Q: What chemical problem does this site pose? The target is a bacterial methyltransferase, 3-demethylubiquinone-9 3-methyltransferase / 2-octaprenyl-6-hydroxyphenol methylase, perhaps only one domain of it.
Target sequence: MSFNCPYFIDEFTQFVQSLKVKTALEVGYGSGELVEALHQAGIEAEGIDKSTELSNNKQAEYLYNVPWEDFIPTKKYDLVYSSGVIEHYLFSSEMNEFLKKITSFSKKYILTIAPNKNCIAYMNAKAKTTAPWKDELDFTPESLATIHDLAGLTVKQSGAMAAEWPRRFGPEPSEPYLVYCLAAASKATPKTAK
The starting binder is a nanobody, numbered here simply along its chain.
Starting binder: QVQLQESGGGLVQAGGSLRLSCAASGNSRSLRFLGWYRQAPGKEREFVAAIRLSGKTDYADSVKGRFTISRDNAKNTVYLQMNSLKPEDTAVYYCASISSGYWGQGTQVTVSS

Here is the predicted structure of the unmutated complex.
């Protein structure tokens, strides 16, 4: 499940700005709010998603209705990022294919963002639901970084984000809702194989 | 459903020209970002040129100055004018809806030396 609130959008935008990138691609843009925010910050951002049901701007020229498996980019991007995607790949081979494919879209950085296993408010809400996200993977900063390292990427930074967001799941204080991993696209496949 | 129909491929001598056409149909989102890709035998499919509904274009470095992409929005048709052709341009050329990930069947372009 992808959640975007104003404080996270600002936090994410500032984080990306600190990377000094000019182009970005979001894999699984959902509502499109992160792509829009990067546009407002002067970054040339585009997005791909297999579904447009959640999109706030179905007419945006920079948001594409295509699954990542089928996407062949017109350029490589300084940053390729995803939020709310990697936790869906329950098997290591699927997760590795995902990371390999999206790394092929990047010339500098990969950023993945996923729910934090240490966020008790989120984990309690997850345990109570019958919705499809009940079975999604959960990560710590360390486990997410390990996955990227094992995929052959050079991990630059990992940590937590969205400290104020857990209140959407319950009133109790909790660890931040999200974890992230920033990696360099080192040893990435030079071309998309056909 | 998105449908892409290429035409205009053929055999041409080096230095010559060809114009490819792609008749496109589908929902409005699928027609917003159209382009051409190519695949030579034994090589990966690669980007050639793309054009947005607005008329903005992008080109691969290898074809800049020689190829021109254009579109007729009334006909939903995309054109690739290929000038100063080289043997390295020999490939199957695919029209694509970049915004929806659909491909045409491809048209062969062969450039003889």
């Amino acid at each position: 499940m992808s959640f975007n609130c104003p404080y996270f959008i600002d936090e994410f935008t500032q984080f990306v700005q600190s990377l000094k990138v000019k182009t970005a691609l979001e894999v699984g843009y959902g509502s499109g709010e992160l792509v829009e925010a990067l546009h407002q910050a002067g970054i040339e951002a585009e997005g791909i998603d297999k579904s447009t049901e959640l999109s706030n701007n179905k007419q945006a020229e920079y948001l594409y209705n295509v699954p990542w498996e089928d996407f062949i980019p017109t350029k490589k991007y300084d940053l390729v990022y995803s939020s709310g995607v990697i936790e869906h790949y329950l098997f290591s081979s699927e997760m590795n294919e995902f990371l390999k494919k999206i790394t092929s879209f990047s010339k500098k950085y990969i950023l993945t963002i996923a729910p934090n296993k240490n966020c008790i408010a989120y984990m309690n809400a997850k345990a109570k639901t019958t919705a499809p996200w009940k079975d999604e993977l959960d990560f710590t900063p360390e486990s997410l970084a390990t996955i990227h390292d094992l995929a052959g990427l050079t991990v630059k930074q990992s940590g937590a984000m969205a400290a104020e967001w857990p209140r959407r799941f319950g009133p109790e204080p909790s660890e931040p809702y999200l974890v992230y991993c920033l990696a360099a696209a080192s040893k990435a496949t030079p071309k998309t194989a056909k | 459903q998105v449908q892409l129909q290429e035409s205009g491929g053929g055999l041409v001598q080096a230095g010559g020209s060809l114009r490819l056409s792609c008749a496109a149909s589908g929902n409005s989102r699928s027609l917003r970002f159209l382009g051409w890709y190519r695949q030579a035998p034994g090589k990966e499919r690669e980007f050639v040129a793309a054009i947005r509904l607005s008329g903005k274009t992008d080109y691969a470095d290898s074809v800049k100055g020689r190829f021109t992409i254009s579109r007729d929005n009334a006909k939903n048709t995309v054109y690739l004018q290929m000038n100063s052709l080289k043997p390295e341009d020999t490939a199957v050329y695919y029209c694509a809806s970049i915004s929806s990930g659909y491909w045409g069947q491809g048209t062969q372009v062969t450039v003889s030396s």

A: The site mixes demands. The acids E46 and E61 sit near the aromatic rings of Y62 and Y64, with greasy I72 and exposed backbone close by. A binder has to answer charge, grease and backbone polarity together. Every structure here is computed, not measured, and so is every effect on binding, judged by how well a structure prediction model rates the interface.

Q: Take R52P/S100I, in the second and third binding loops (CDR2 and CDR3). Is predicted binding lost?

A: Yes, it declines by a wide margin, so the start remains the current lead. In the lead, binder R52 forms a salt bridge with target E46, and its side chain hydrogen-bonds to Y64 and to the backbone of E61. S100 only grazes N65 and V66. The candidate's modelled interface never settles, so its new contacts can't be read. Proline's lack of charge is a likely factor, though S100I shares the blame.

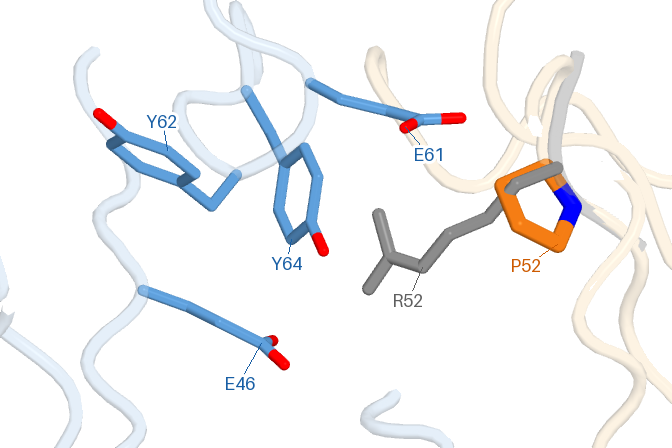
R52P laid onto the earlier design's pose, with target E46, E61, Y62 and Y64; old side chain gray, new one orange, target blue. Here and below, any dashes link polar atoms that lie close in one sampled model; the text goes by what most predictions agree on, which may be fewer bonds.

Q: Next is R32L/Y102N, in CDR1 and CDR3. How does it bind compared with the current lead?

A: More tightly, by prediction, and both swaps carry forward. R32 hydrogen-bonds to target Q59, whereas L32 packs against E61 and Y64. Position 102 has no steady target contact before or after. Elsewhere, binder K56 gains a salt bridge with E44. Leucine's greasy side chain probably suits the Y64 ring, but the pair was tried together.

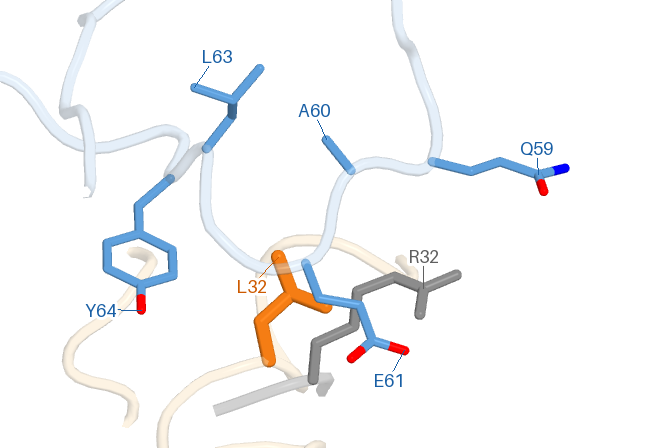
R32L with target Q59, A60, E61, L63 and Y64.

Q: Which describes S54D/S100G better, a stronger predicted binder than the current lead or a weaker one?

A: A weaker one, by a lot, so the lead stands. S54, in CDR2, lightly touches target E61; D54 puts a second negative charge beside that acid. The K56 salt bridge with E44 also disappears. G100 still brushes N65 but no longer V66. Repulsion between D54 and E61 is the likeliest reason, though S100G isn't ruled out.

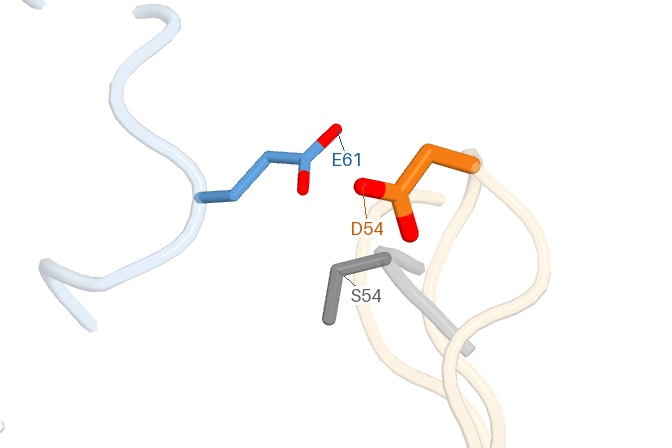
S54D with target E61.

Q: Does L32F/S100R push the predicted affinity up or down?

A: Down, clearly though not drastically, and the lead is unchanged. L32 packs on target E61 and Y64, while F32 packs on A60 instead. Meanwhile R100 gains a hydrogen bond and packing with N65, which evidently doesn't rescue the candidate. The larger phenylalanine ring may simply fit less well where leucine sat.

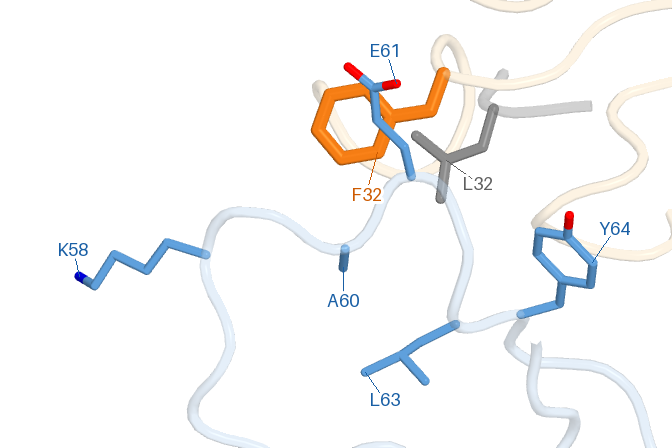
L32F with target K58, A60, E61, L63 and Y64.

Q: Does L53N/S100Y weaken the modelled interaction?

A: No, it is essentially unaffected, and the current lead is kept. In CDR2, L53 packs on target E61, while the smaller, polar N53 only grazes it. In CDR3, Y100 packs on N65, where S100 made only light contact. A small loss and a small gain may cancel out.

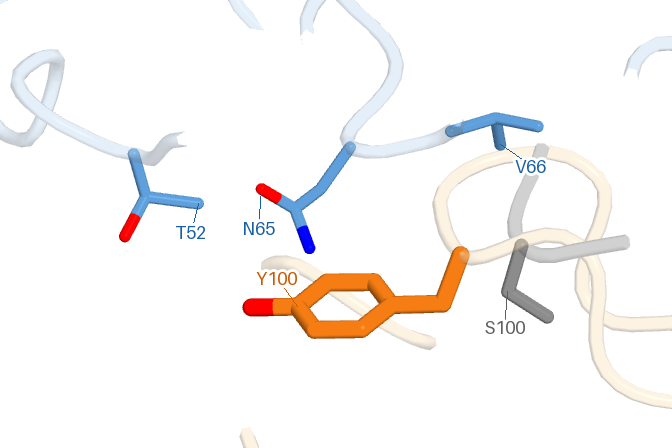
S100Y with target T52, N65 and V66.

Q: S54R/D58N changes two CDR2 positions. Is predicted binding lost?

A: No, it's gained, and both swaps join the lead. S54 merely touches target E61, but R54 forms a salt bridge with it. N58 keeps the hydrogen bond that D58 makes to T74, while losing some packing there. Pairing a positive charge with E61 is a plausible source of the gain, though D58N may contribute.

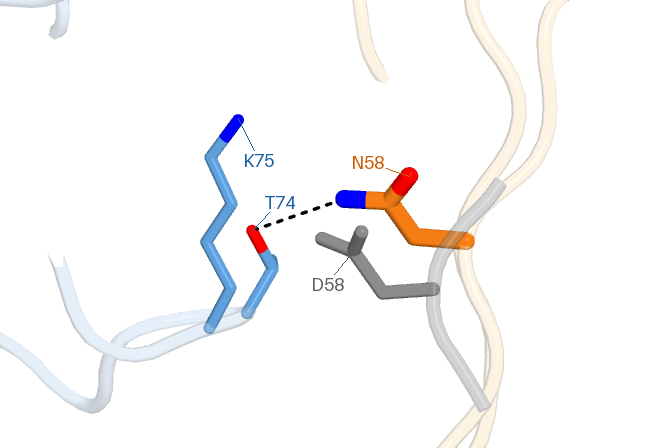
D58N with target T74 and K75.

Q: How does A50F/G101K bind compared with the current lead?

A: Far more weakly, according to the model, so nothing carries forward. A50, in CDR2, lightly touches target T74, and G101, in CDR3, does the same with N65 and V66. With the swaps, no dependable placement emerges. Both replace a tiny residue with a much larger one, so crowding is a reasonable suspicion, but the two can't be separated.

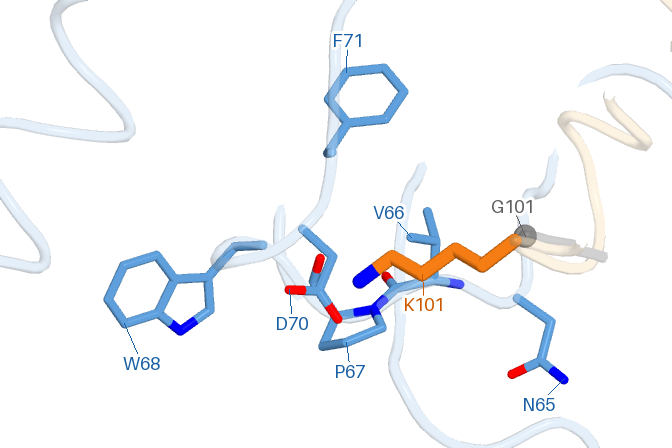
G101K laid onto the earlier design's pose, with target N65, V66, P67, W68, D70 and F71.

Q: Is I98L/S100T, both in CDR3, a stronger or weaker predicted binder?

A: A weaker one, by a clear but moderate step, and the lead stays. I98 packs on target Y64. L98 is just as greasy, yet only skims Y64, V66 and T74. T100 touches N65 and V66 lightly, little different from S100. The lost packing on Y64 probably matters, which suggests that side-chain shape counts here as well as greasiness.

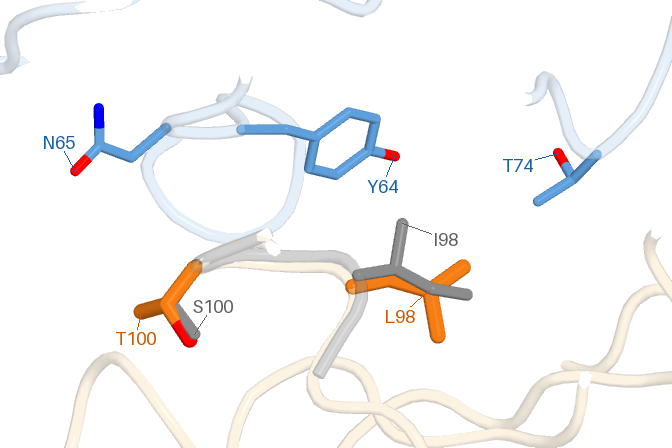
I98L and S100T with target Y64, N65 and T74.

Q: What about F33A/R54S, which trims CDR1 and returns position 54 to serine? Is predicted affinity pushed up or down?

A: Up, and both swaps are carried forward. F33 packs on target Y64 and T74, while A33 only brushes E61 and Y64. R54 gives up its salt bridge with E61, but S54 now hydrogen-bonds to E61 through both its backbone and its side chain. Nearby, R52 packs on E61 and the L53 backbone hydrogen-bonds to it. The smaller alanine may leave CDR2 more room, though the pair doesn't isolate that.

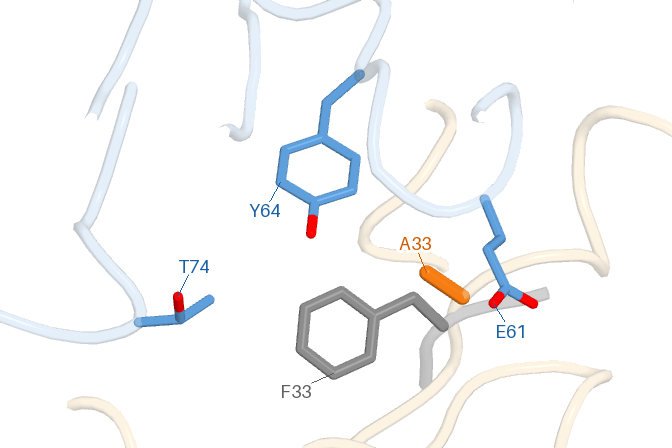
F33A with target E61, Y64 and T74.

Q: R29K/R52K keeps both positive charges. Does it weaken the modelled interaction?

A: Yes, severely, and the lead is untouched. In CDR1, the R29 side chain hydrogen-bonds to the backbone of target L54 and packs on that residue; K29 only skims N57. K52 keeps the salt bridge with E46 and the packing on E61, but loses its hydrogen bond to Y64 and its packing on Y62. L32 also stops packing on A60. Charge alone seems insufficient, perhaps because arginine has more hydrogen-bonding groups than lysine.

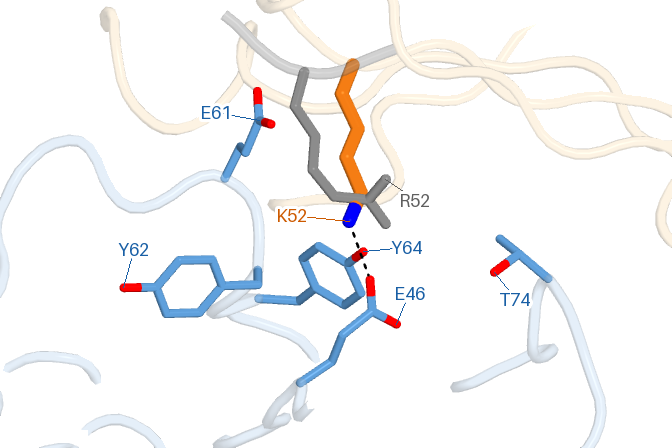
R52K with target E46, E61, Y62, Y64 and T74.

Q: Is predicted binding lost with S99F/G101I in CDR3?

A: Yes, it declines sharply, and the lead holds. S99 and target N65 share a hydrogen bond between their backbones, while G101 lightly touches N65 and V66. The model can't place this candidate reliably, so the fate of that bond is unknown. Two bulky, greasy side chains replacing small ones may crowd this spot.

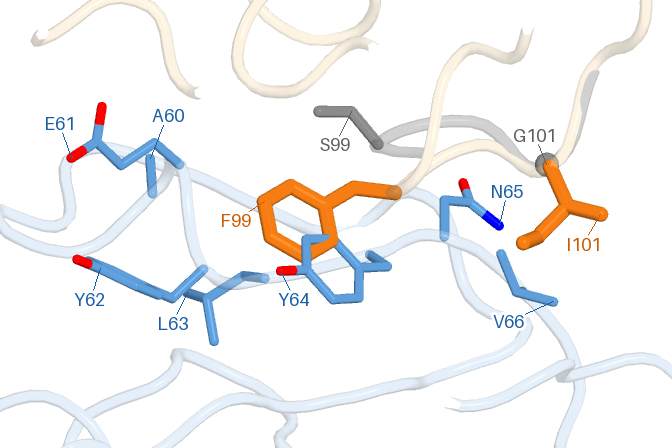
S99F and G101I laid onto the earlier design's pose, with target A60, E61, Y62, L63, Y64, N65 and V66.

Q: How does L53G/I98V bind compared with the current lead?

A: Much more weakly, by prediction, so neither swap is kept. The L53 backbone hydrogen-bonds to target E61, but G53 only grazes it. I98 packs on Y64 and T74; V98 keeps Y64 and loses T74, plausibly because valine is smaller. The contacts don't say which swap costs more.

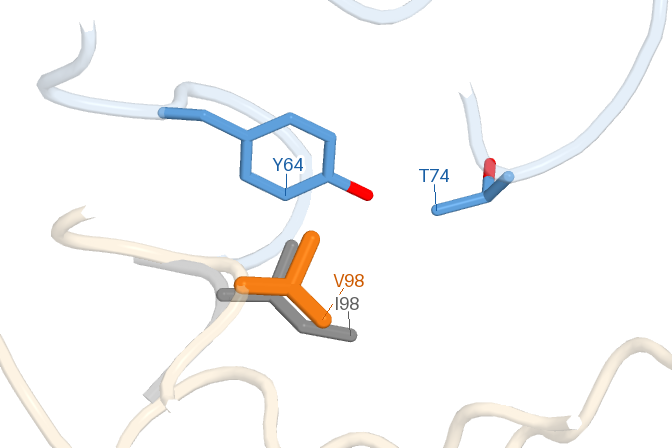
I98V with target Y64 and T74.

Q: Is L32K/S54Y a stronger or weaker predicted binder?

A: A weaker one, by a large margin, leaving the lead in place. L32 packs on target A60 and E61, and S54 hydrogen-bonds to E61 through backbone and side chain. The candidate yields no trustworthy arrangement to compare. Tyrosine's bulk in place of small S54 is one possible cause; trading greasy L32 for a charged lysine is another.

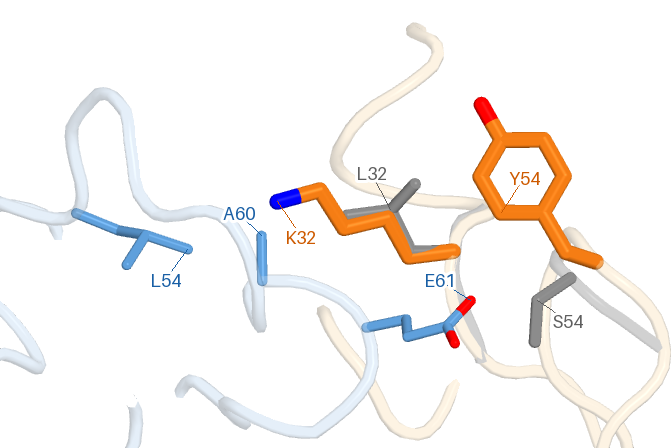
L32K and S54Y laid onto the earlier design's pose, with target L54, A60 and E61.

Q: Does R29N/N58Y push predicted affinity up or down?

A: Down, and heavily; the lead is retained. The R29 side chain hydrogen-bonds to the backbone of target L54, and the N58 side chain does likewise with the backbone of T74. Neither bond can be checked in the candidate, whose pose is unresolved. Asparagine is much shorter than arginine, so it may not reach L54, but N58Y could be equally to blame.

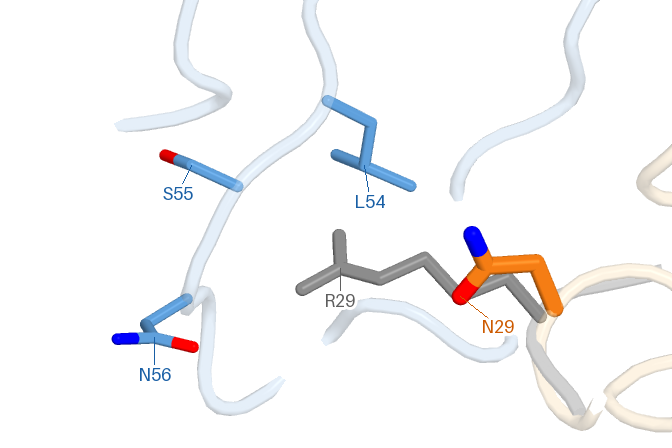
R29N laid onto the earlier design's pose, with target L54, S55 and N56.

Q: Does A33Y/R52W weaken the modelled interaction?

A: Yes, greatly, and the lead stands. A33 makes only light contact with target E61 and Y64, while R52 has its salt bridge with E46, a hydrogen bond to Y64 and packing on E61 and Y62. No new contacts can be trusted. Tryptophan can't supply the positive charge that E46 pairs with, a probable cost, though A33Y also adds bulk.

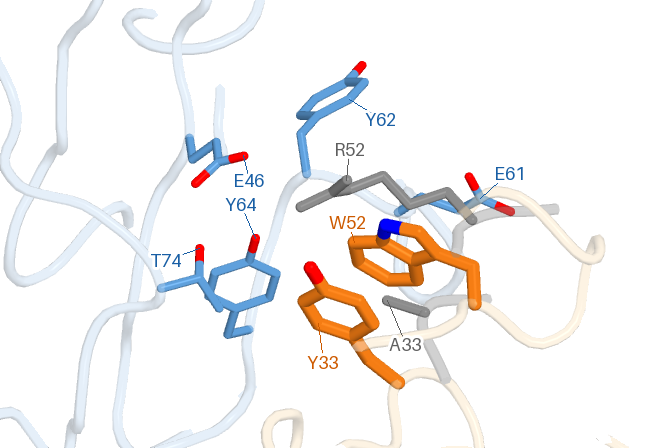
R52W and A33Y with target E46, E61, Y62, Y64 and T74.

Q: R52K/S99N puts lysine at 52 again, with a different partner. Is predicted binding lost?

A: Yes, by a wide margin, and the lead doesn't change. R52 contacts target E46, E61, Y62 and Y64 as before, and S99 holds N65 backbone to backbone. The model finds no settled interface for the candidate. Lysine keeps the positive charge, so lost charge isn't the explanation, and the contacts don't supply another.

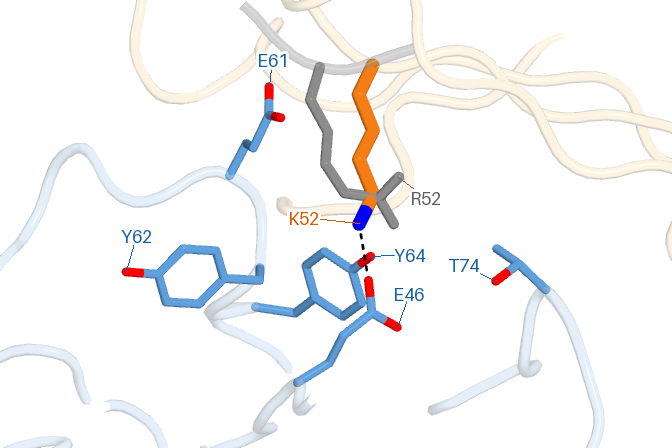
R52K with target E46, E61, Y62, Y64 and T74.

Q: How does R29L/S54N bind compared with the current lead?

A: Far more weakly, the model suggests, so the lead is kept. R29 bonds to the backbone of target L54 and packs there, while S54 hydrogen-bonds to E61. The candidate's own contacts remain unclear. Leucine's side chain can't hydrogen-bond, which probably hurts at 29, but S54N may contribute.

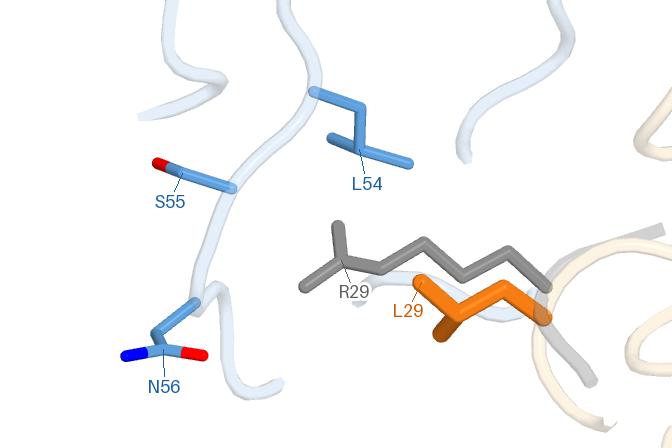
R29L laid onto the earlier design's pose, with target L54, S55 and N56.

Q: Which design comes out best overall?

A: The lead set by F33A/R54S. Against the start it carries R32L, F33A, D58N and Y102N, with serine at 54 once more, and it is predicted to bind far better.
Final binder: QVQLQESGGGLVQAGGSLRLSCAASGNSRSLLALGWYRQAPGKEREFVAAIRLSGKTNYADSVKGRFTISRDNAKNTVYLQMNSLKPEDTAVYYCASISSGNWGQGTQVTVSS

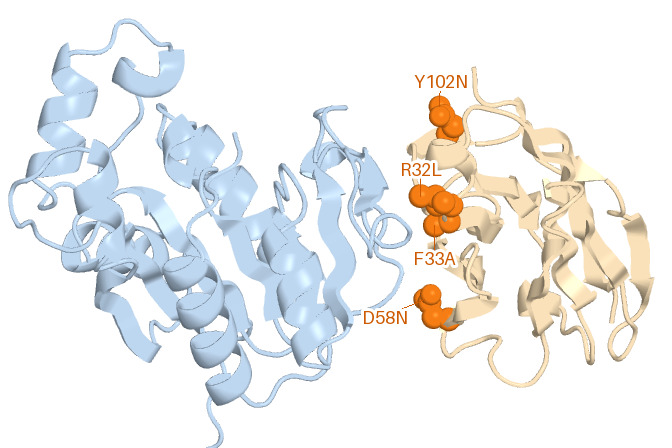
The whole final complex, target pale blue and binder pale orange, with side chains that differ from the start as orange spheres.

Q: So what does this target want from a binder?

A: The predictions favor arginine at 52, facing E46 and Y64, and at 29, reaching the backbone of L54. Every replacement tried at either position scores far worse, lysine included, though always alongside another swap. At 32 they favor leucine over arginine, phenylalanine or lysine. At 33, small alanine does better than phenylalanine or tyrosine.

Facing E61, position 54 suits serine in the final setting. Arginine also helped earlier, but aspartate, tyrosine and asparagine all came with large losses. At 58, asparagine looks good for T74, and tyrosine doesn't. Isoleucine at 98 is favored for packing on Y64 and T74, since even leucine and valine came with losses.

Small residues look safest at 50, 99 and 101, where every larger replacement coincided with a steep drop. Position 100 seems less decisive: nothing tried there brought a gain, and tyrosine came out even. Framework residues Y37, R45 and W103 pack on I72, and F47 on T74; they were never varied, so keeping them is only the cautious choice.

Above all, avoid negative charge beside E61 and bulk where the binder is small. Because swaps came in pairs, each of these lessons is a lead to test singly, not a settled rule.